# Design review of a nanobody against thioredoxin

Target, thioredoxin from Agaricomycetidae: MVEKIESMEQFQKLINGDVPVVIDCYADWCGPCRTIAPIFAKLSDEFTQVKFYKLNIDEQQDISNKLQIRSIPAFFIFRKGNKIEELVGANPSALRVRIHRSLAGCPS

Starting nanobody, numbered sequentially along the chain: QVQLVESGGGLVQAGGSLRLSCAVSGRTISNYFMGWFRQAPGKEREFVAGISWSVGSTYVADSAKGRFTISRDNAKNSVYLQMDSLKPEDTALYYCAAVSSDYVFNYDSASAYSYWGQGTQVTVSS

All structures and binding effects here were predicted from modelled interfaces, and none was measured.

1. The first replacement was F to R at position 33, in the binder's CDR1, where the phenylalanine had rested against target W29. Predicted binding went down, and the starting design was kept. The variant could not be placed reliably on the target. A flexible, charged side chain was probably a poor substitute for a flat, nonpolar ring beside the tryptophan.

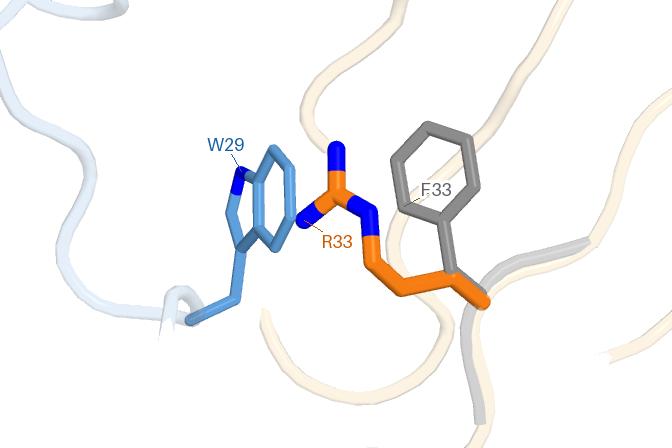
F to R at position 33 beside target W29, overlaid on the earlier pose, with the old side chain gray, the new one orange and the target blue. Each close-up shows one of several predicted models, with close polar atoms joined by dashes; the description keeps to bonds found in a majority of the models.

2. Next came S to W at position 52, in CDR2, where the small serine also lay against target W29. The target was predicted to be held more weakly, so the starting design stayed. No dependable binding arrangement emerged. The likely difficulty was size, since tryptophan needs much more room than serine.

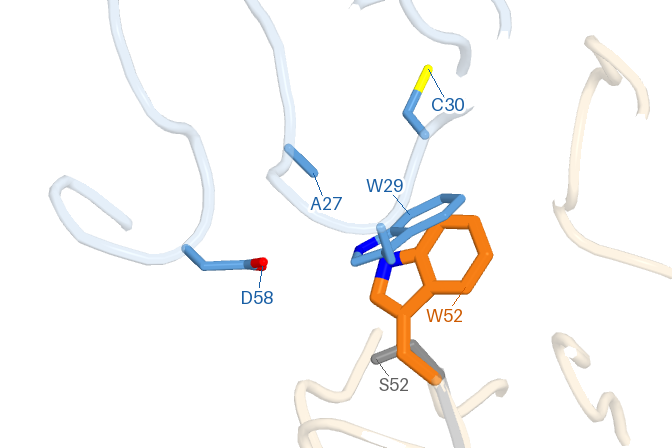
S to W at position 52, overlaid on the earlier pose, with target A27, W29, C30 and D58.

3. This step combined S to P at position 52 with Y to W at position 107, in CDR3. Both old residues had touched target W29, and the tyrosine also met R70. The modelled complex bound more tightly than that of the starting design, and the variant became the best design so far. Binder P52 stayed against target W29, while binder W107 spread across target W29, I57, I69, R70, S71 and I72. The larger ring plausibly covered this isoleucine-rich patch more fully, and proline may have stiffened CDR2, but their contributions were not separated.

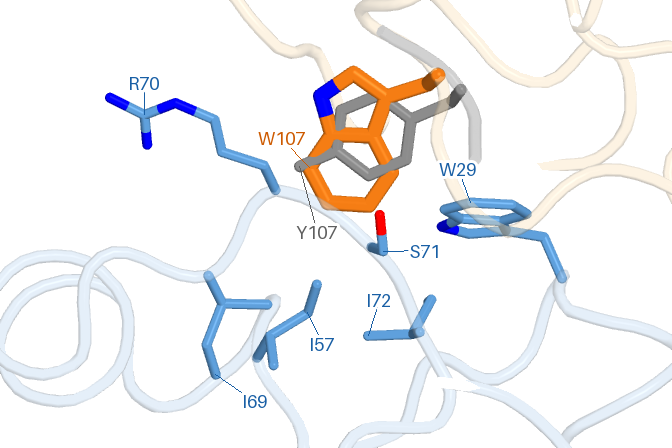
Y to W at position 107, with target W29, I57, I69, R70, S71 and I72.

4. Within CDR2, P to W at position 52 was paired with Y to I at position 59. The proline had contacted target W29, while the tyrosine lay against target W29 and I57 and hydrogen-bonded to W29 and D58. The predicted affinity trailed far behind that of the best design so far, and the pair was dropped. The variant had no convincing placement. Isoleucine lacks tyrosine's ring and hydroxyl, a loss that may have compounded crowding at position 52.

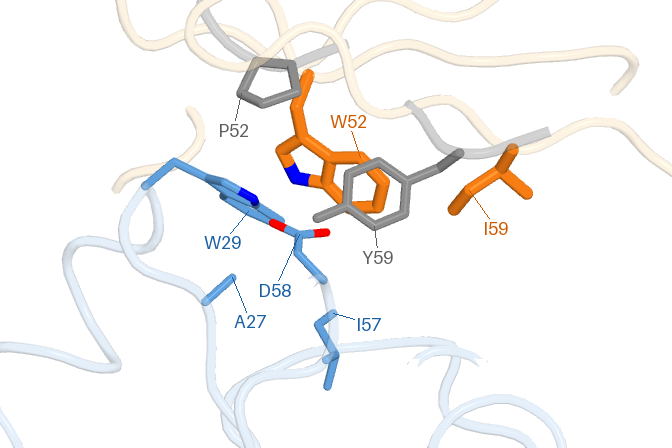
Y to I at position 59 and P to W at position 52, with target A27, W29, I57 and D58.

5. The same sites then received P to S at position 52 and Y to G at position 59, again changing the surface that faced target W29, I57 and D58. In the model, this left the binder far worse at binding, and neither replacement was kept. The new contacts could not be established. Since serine had been accommodated at position 52 in the starting design, removal of the tyrosine side chain was the likelier cause, although losing proline may also have mattered.

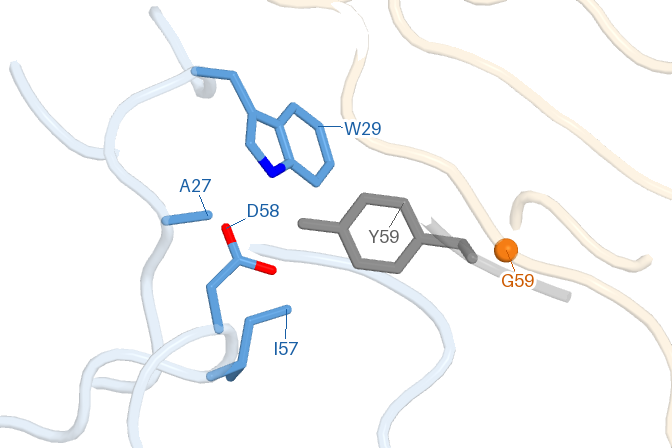
Y to G at position 59, with target A27, W29, I57 and D58.

6. In CDR3, V to W at position 104 came with F to S at position 105. The valine had touched target W29, and the phenylalanine's backbone had hydrogen-bonded to target S71 and the backbone of I72. Computed binding was impaired, and the pair was set aside. Binder W104 still met target W29, binder S105 kept the backbone bonds, and binder S101 gained a hydrogen bond to the backbone of target W29. These contacts did not explain the decline.

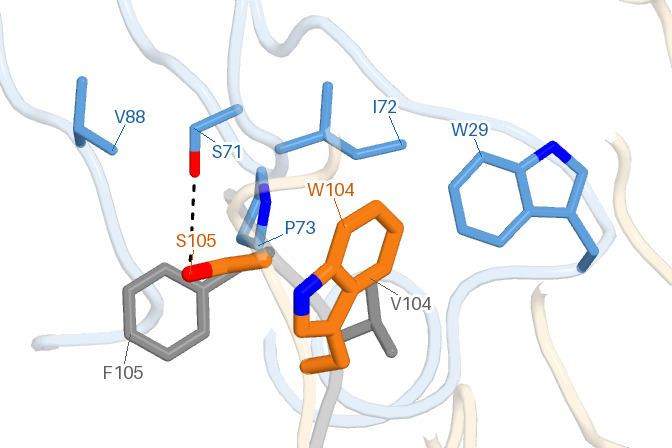
F to S at position 105 and V to W at position 104, with target W29, S71, I72, P73 and V88.

7. The next replacement was N to S at position 106, a CDR3 residue that had only grazed target R70 and S71. Predicted binding stayed about level, and the asparagine was retained. The serine formed a hydrogen bond to target S71. Such a bond may bring little net benefit when the groups involved could otherwise bond to water.

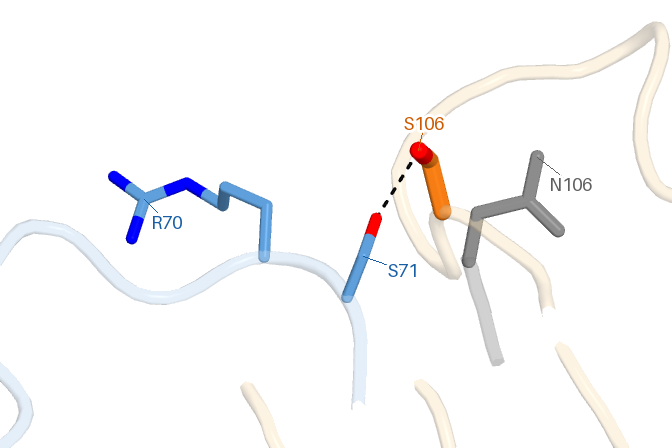
N to S at position 106, with target R70 and S71.

8. This step joined P to S at position 52 with V to R at position 55, both in CDR2. The proline had rested on target W29, which the valine only brushed. The model indicated a far weaker hold on the target, and the design from step 3 stood. No trustworthy complex was obtained. A long, charged arginine may have suited the edge of this nonpolar contact poorly, but its effect could not be distinguished from the loss of proline.

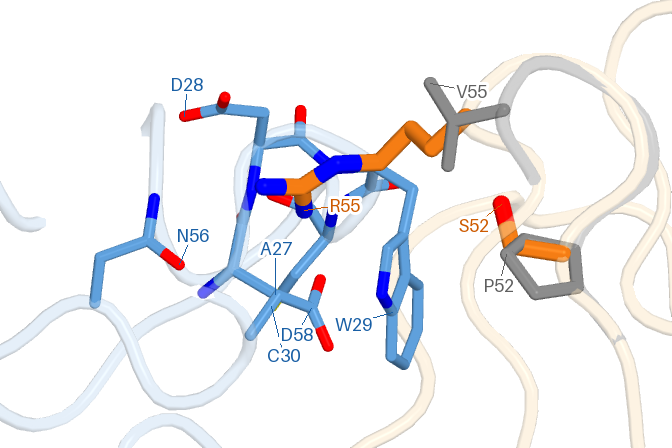
V to R at position 55 and P to S at position 52, overlaid on the earlier pose, with target A27, D28, W29, C30, N56 and D58.

9. CDR3 next received D to V at position 102, where the aspartate had made only glancing contact with target G31, P32 and R34. The modelled complex bound less tightly than that of the best design so far, so aspartate stayed. Valine just reached target P32. Elsewhere, binder D62 lost its salt bridge with target R70, and binder S101 lost its backbone hydrogen bond with target G31. The branched, nonpolar residue may have shifted the loop and the seating of the binder.

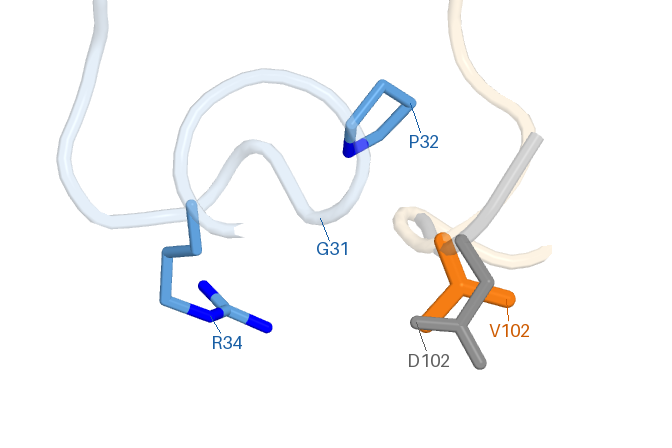
D to V at position 102, with target G31, P32 and R34.

10. The same aspartate, at the fringe of target G31, P32 and R34, was changed by D to S at position 102. The computed affinity trailed that of the best design so far, and the replacement was discarded. Serine skimmed target P32, and binder S57 gained a hydrogen bond to target Q61, but the salt bridge from binder D62 to target R70 again disappeared. With polar and nonpolar substitutes both falling short, aspartate's charge or its influence on loop shape seemed to matter.

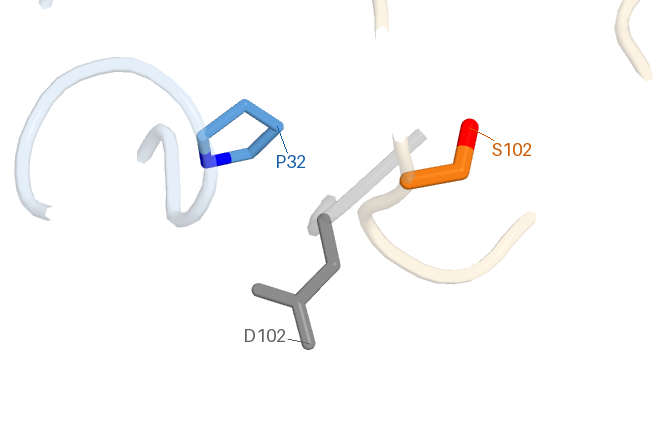
D to S at position 102 near target P32, with the old binder overlaid on the new pose.

11. This step made W to R at position 107, where the CDR3 tryptophan had covered target W29, I57 and the stretch from I69 to I72. In the model, the binder appeared far worse at binding, and tryptophan was kept. The variant's position on the target was uncertain. Arginine probably could not reproduce the broad aromatic contact, and it would have brought a positive charge near target R70.

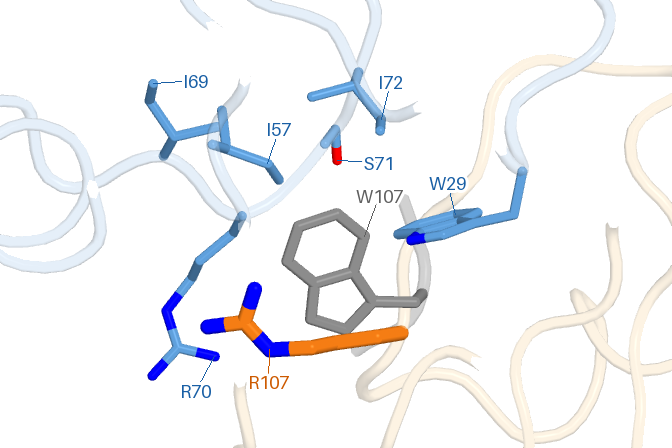
W to R at position 107, with target W29, I57, I69, R70, S71 and I72.

12. Next was V to F at position 99, at the base of CDR3, where valine had made no consistent contact with the target. Predicted binding was greatly improved, and this variant became the best design so far. The phenylalanine had no consistent target contact either. However, binder Y103 now lay against target G89, hydrogen-bonded to the backbone of target V88, and paired its own backbone with that of target A90. Binder S101 lost its backbone bond to target G31. The larger residue probably acted within the binder, supporting a loop shape that presented Y103 to the target.

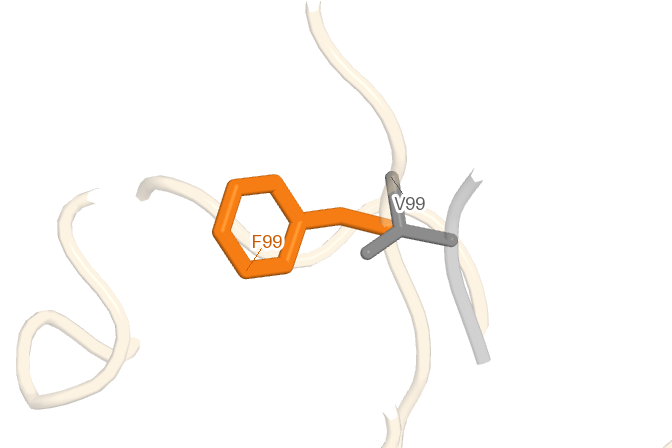
V to F at position 99, with no target residue near enough to be drawn.

13. F to Y at position 33 was then combined with F to K at position 105. Both rings had contacted target W29, and binder F105 also met target P32 and shared a backbone hydrogen bond with target I72. Predicted binding went down sharply, and both phenylalanines were retained. No reliable interface was found. Adding a hydroxyl in CDR1 and a charge in CDR3 may have disrupted the nonpolar surroundings of target W29, though neither replacement was tried alone.

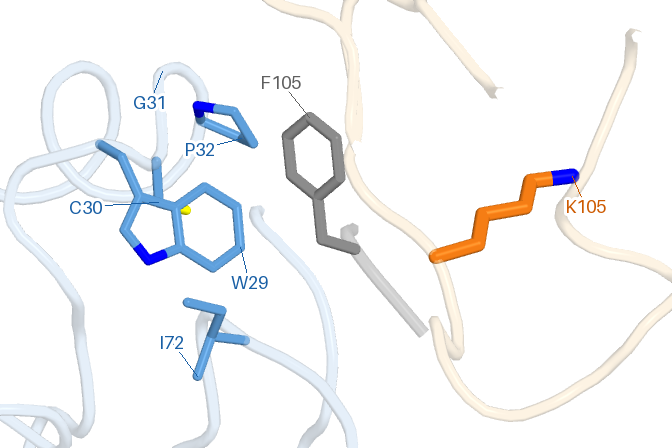
F to K at position 105, overlaid on the earlier pose, with target W29, C30, G31, P32 and I72.

14. In CDR2, P to I at position 52 accompanied S to R at position 57. The proline had lain against target W29, while the serine touched and hydrogen-bonded to target D58. The target was expected to be held far more weakly, and the pair was rejected. The modelled arrangement was too uncertain to show whether arginine paired with the acidic D58. Added bulk at either site could have outweighed any charge attraction.

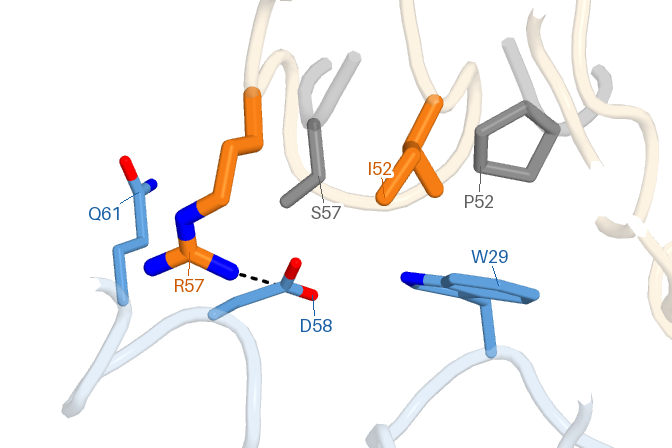
S to R at position 57 and P to I at position 52, with target W29, D58 and Q61.

15. P to Y at position 52 was made alone, changing the CDR2 proline beside target W29. The modelled complex bound far less tightly than that of the best design so far, and proline stayed. There was no credible placement from which to read contacts. Together with the tryptophan result in step 2, this suggested that the site lacked room for a large aromatic ring.

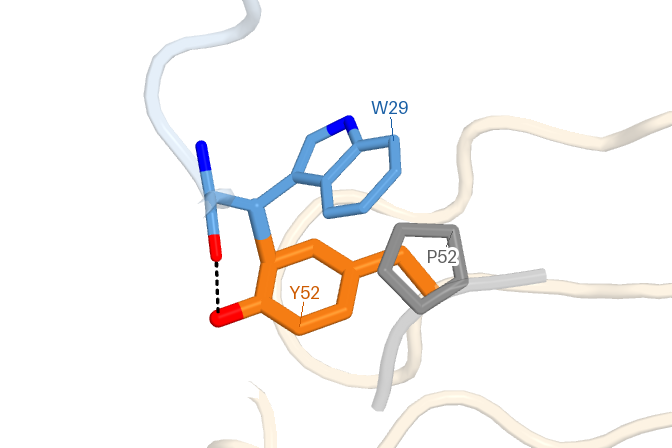
P to Y at position 52, with target W29.

16. This step paired F to L at position 33, in CDR1, with D to T at position 102, in CDR3. The phenylalanine had rested on target W29, and the aspartate lightly touched target P32 and A90. The predicted affinity fell far short of that of the best design so far, and neither replacement was adopted. The interface remained unresolved. Earlier single replacements at each site had lowered predicted binding, so loss of the ring and of the acidic group could both have contributed.

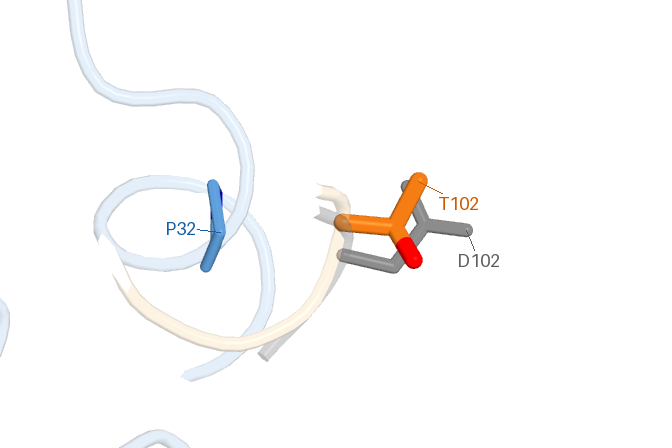
D to T at position 102, with target P32.

17. P to S at position 52 was combined with Y to R at position 103. The proline had contacted target W29, while the CDR3 tyrosine lay along target G89, A90 and N91 and hydrogen-bonded to the backbones of V88 and A90. In the model, the pair left the binder far worse at binding, and it was not carried forward. No clear binding geometry emerged. Arginine may have fitted that stretch less well than a flat ring, but the removal of proline left the cause open.

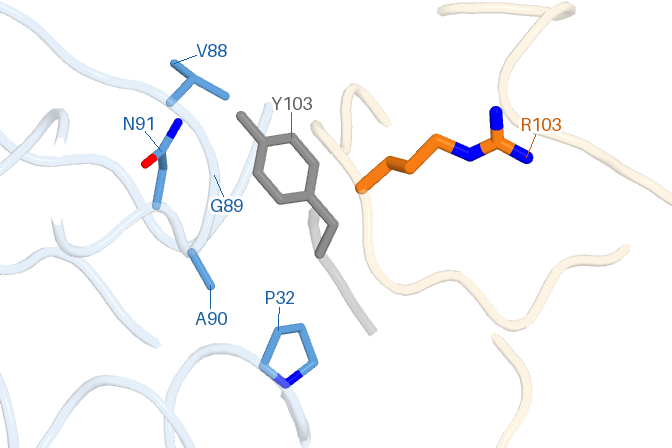
Y to R at position 103, overlaid on the earlier pose, with target P32, V88, G89, A90 and N91.

The best design overall came from step 12 and carried S to P at position 52, V to F at position 99 and Y to W at position 107. It was predicted to bind far better than the starting design, and its interface was modelled with confidence.

Final sequence: QVQLVESGGGLVQAGGSLRLSCAVSGRTISNYFMGWFRQAPGKEREFVAGIPWSVGSTYVADSAKGRFTISRDNAKNSVYLQMDSLKPEDTALYYCAAFSSDYVFNWDSASAYSYWGQGTQVTVSS

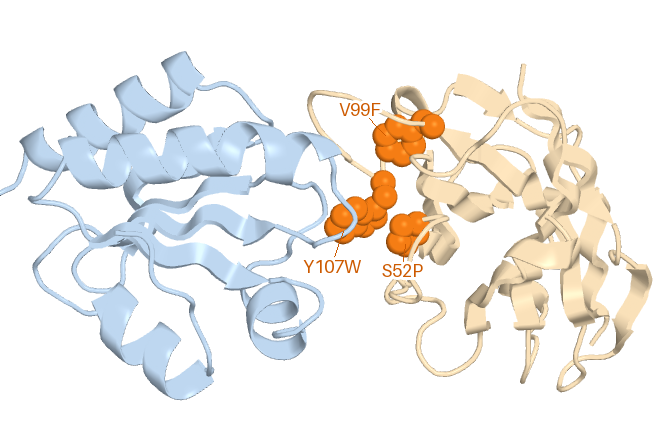
The whole final complex, with the target pale blue, the binder pale orange and the side chains that differ from the start as orange spheres.

The predictions favored a binder that surrounded target W29 with aromatic and compact nonpolar side chains, supplied by F33, P52, V55, Y59, F105 and W107. Binder W107 extended that cover to target I57 and I69 through I72, while the backbones of binder F105 and W107 paired with those of target I72 and R70, respectively. The hydroxyl-bearing binder residues S57 and Y59 provided hydrogen bonds to target D58.

They also favored F at binder position 99, which apparently helped Y103 settle along target V88 through N91, and D at binder position 102 despite its sparse contacts. Binder position 106 accepted N or S about equally.

The predictions argued against large aromatics at binder position 52, arginine at 33 or 107, and valine or serine at 102. Replacements at 55, 57, 59, 103, 104 and 105 were also disfavored, but were tried only in pairs, so the evidence against each was weaker. An extra hydrogen bond did not by itself ensure better predicted binding, and the favored designs kept the aromatic enclosure of target W29 while widening the contact made by CDR3.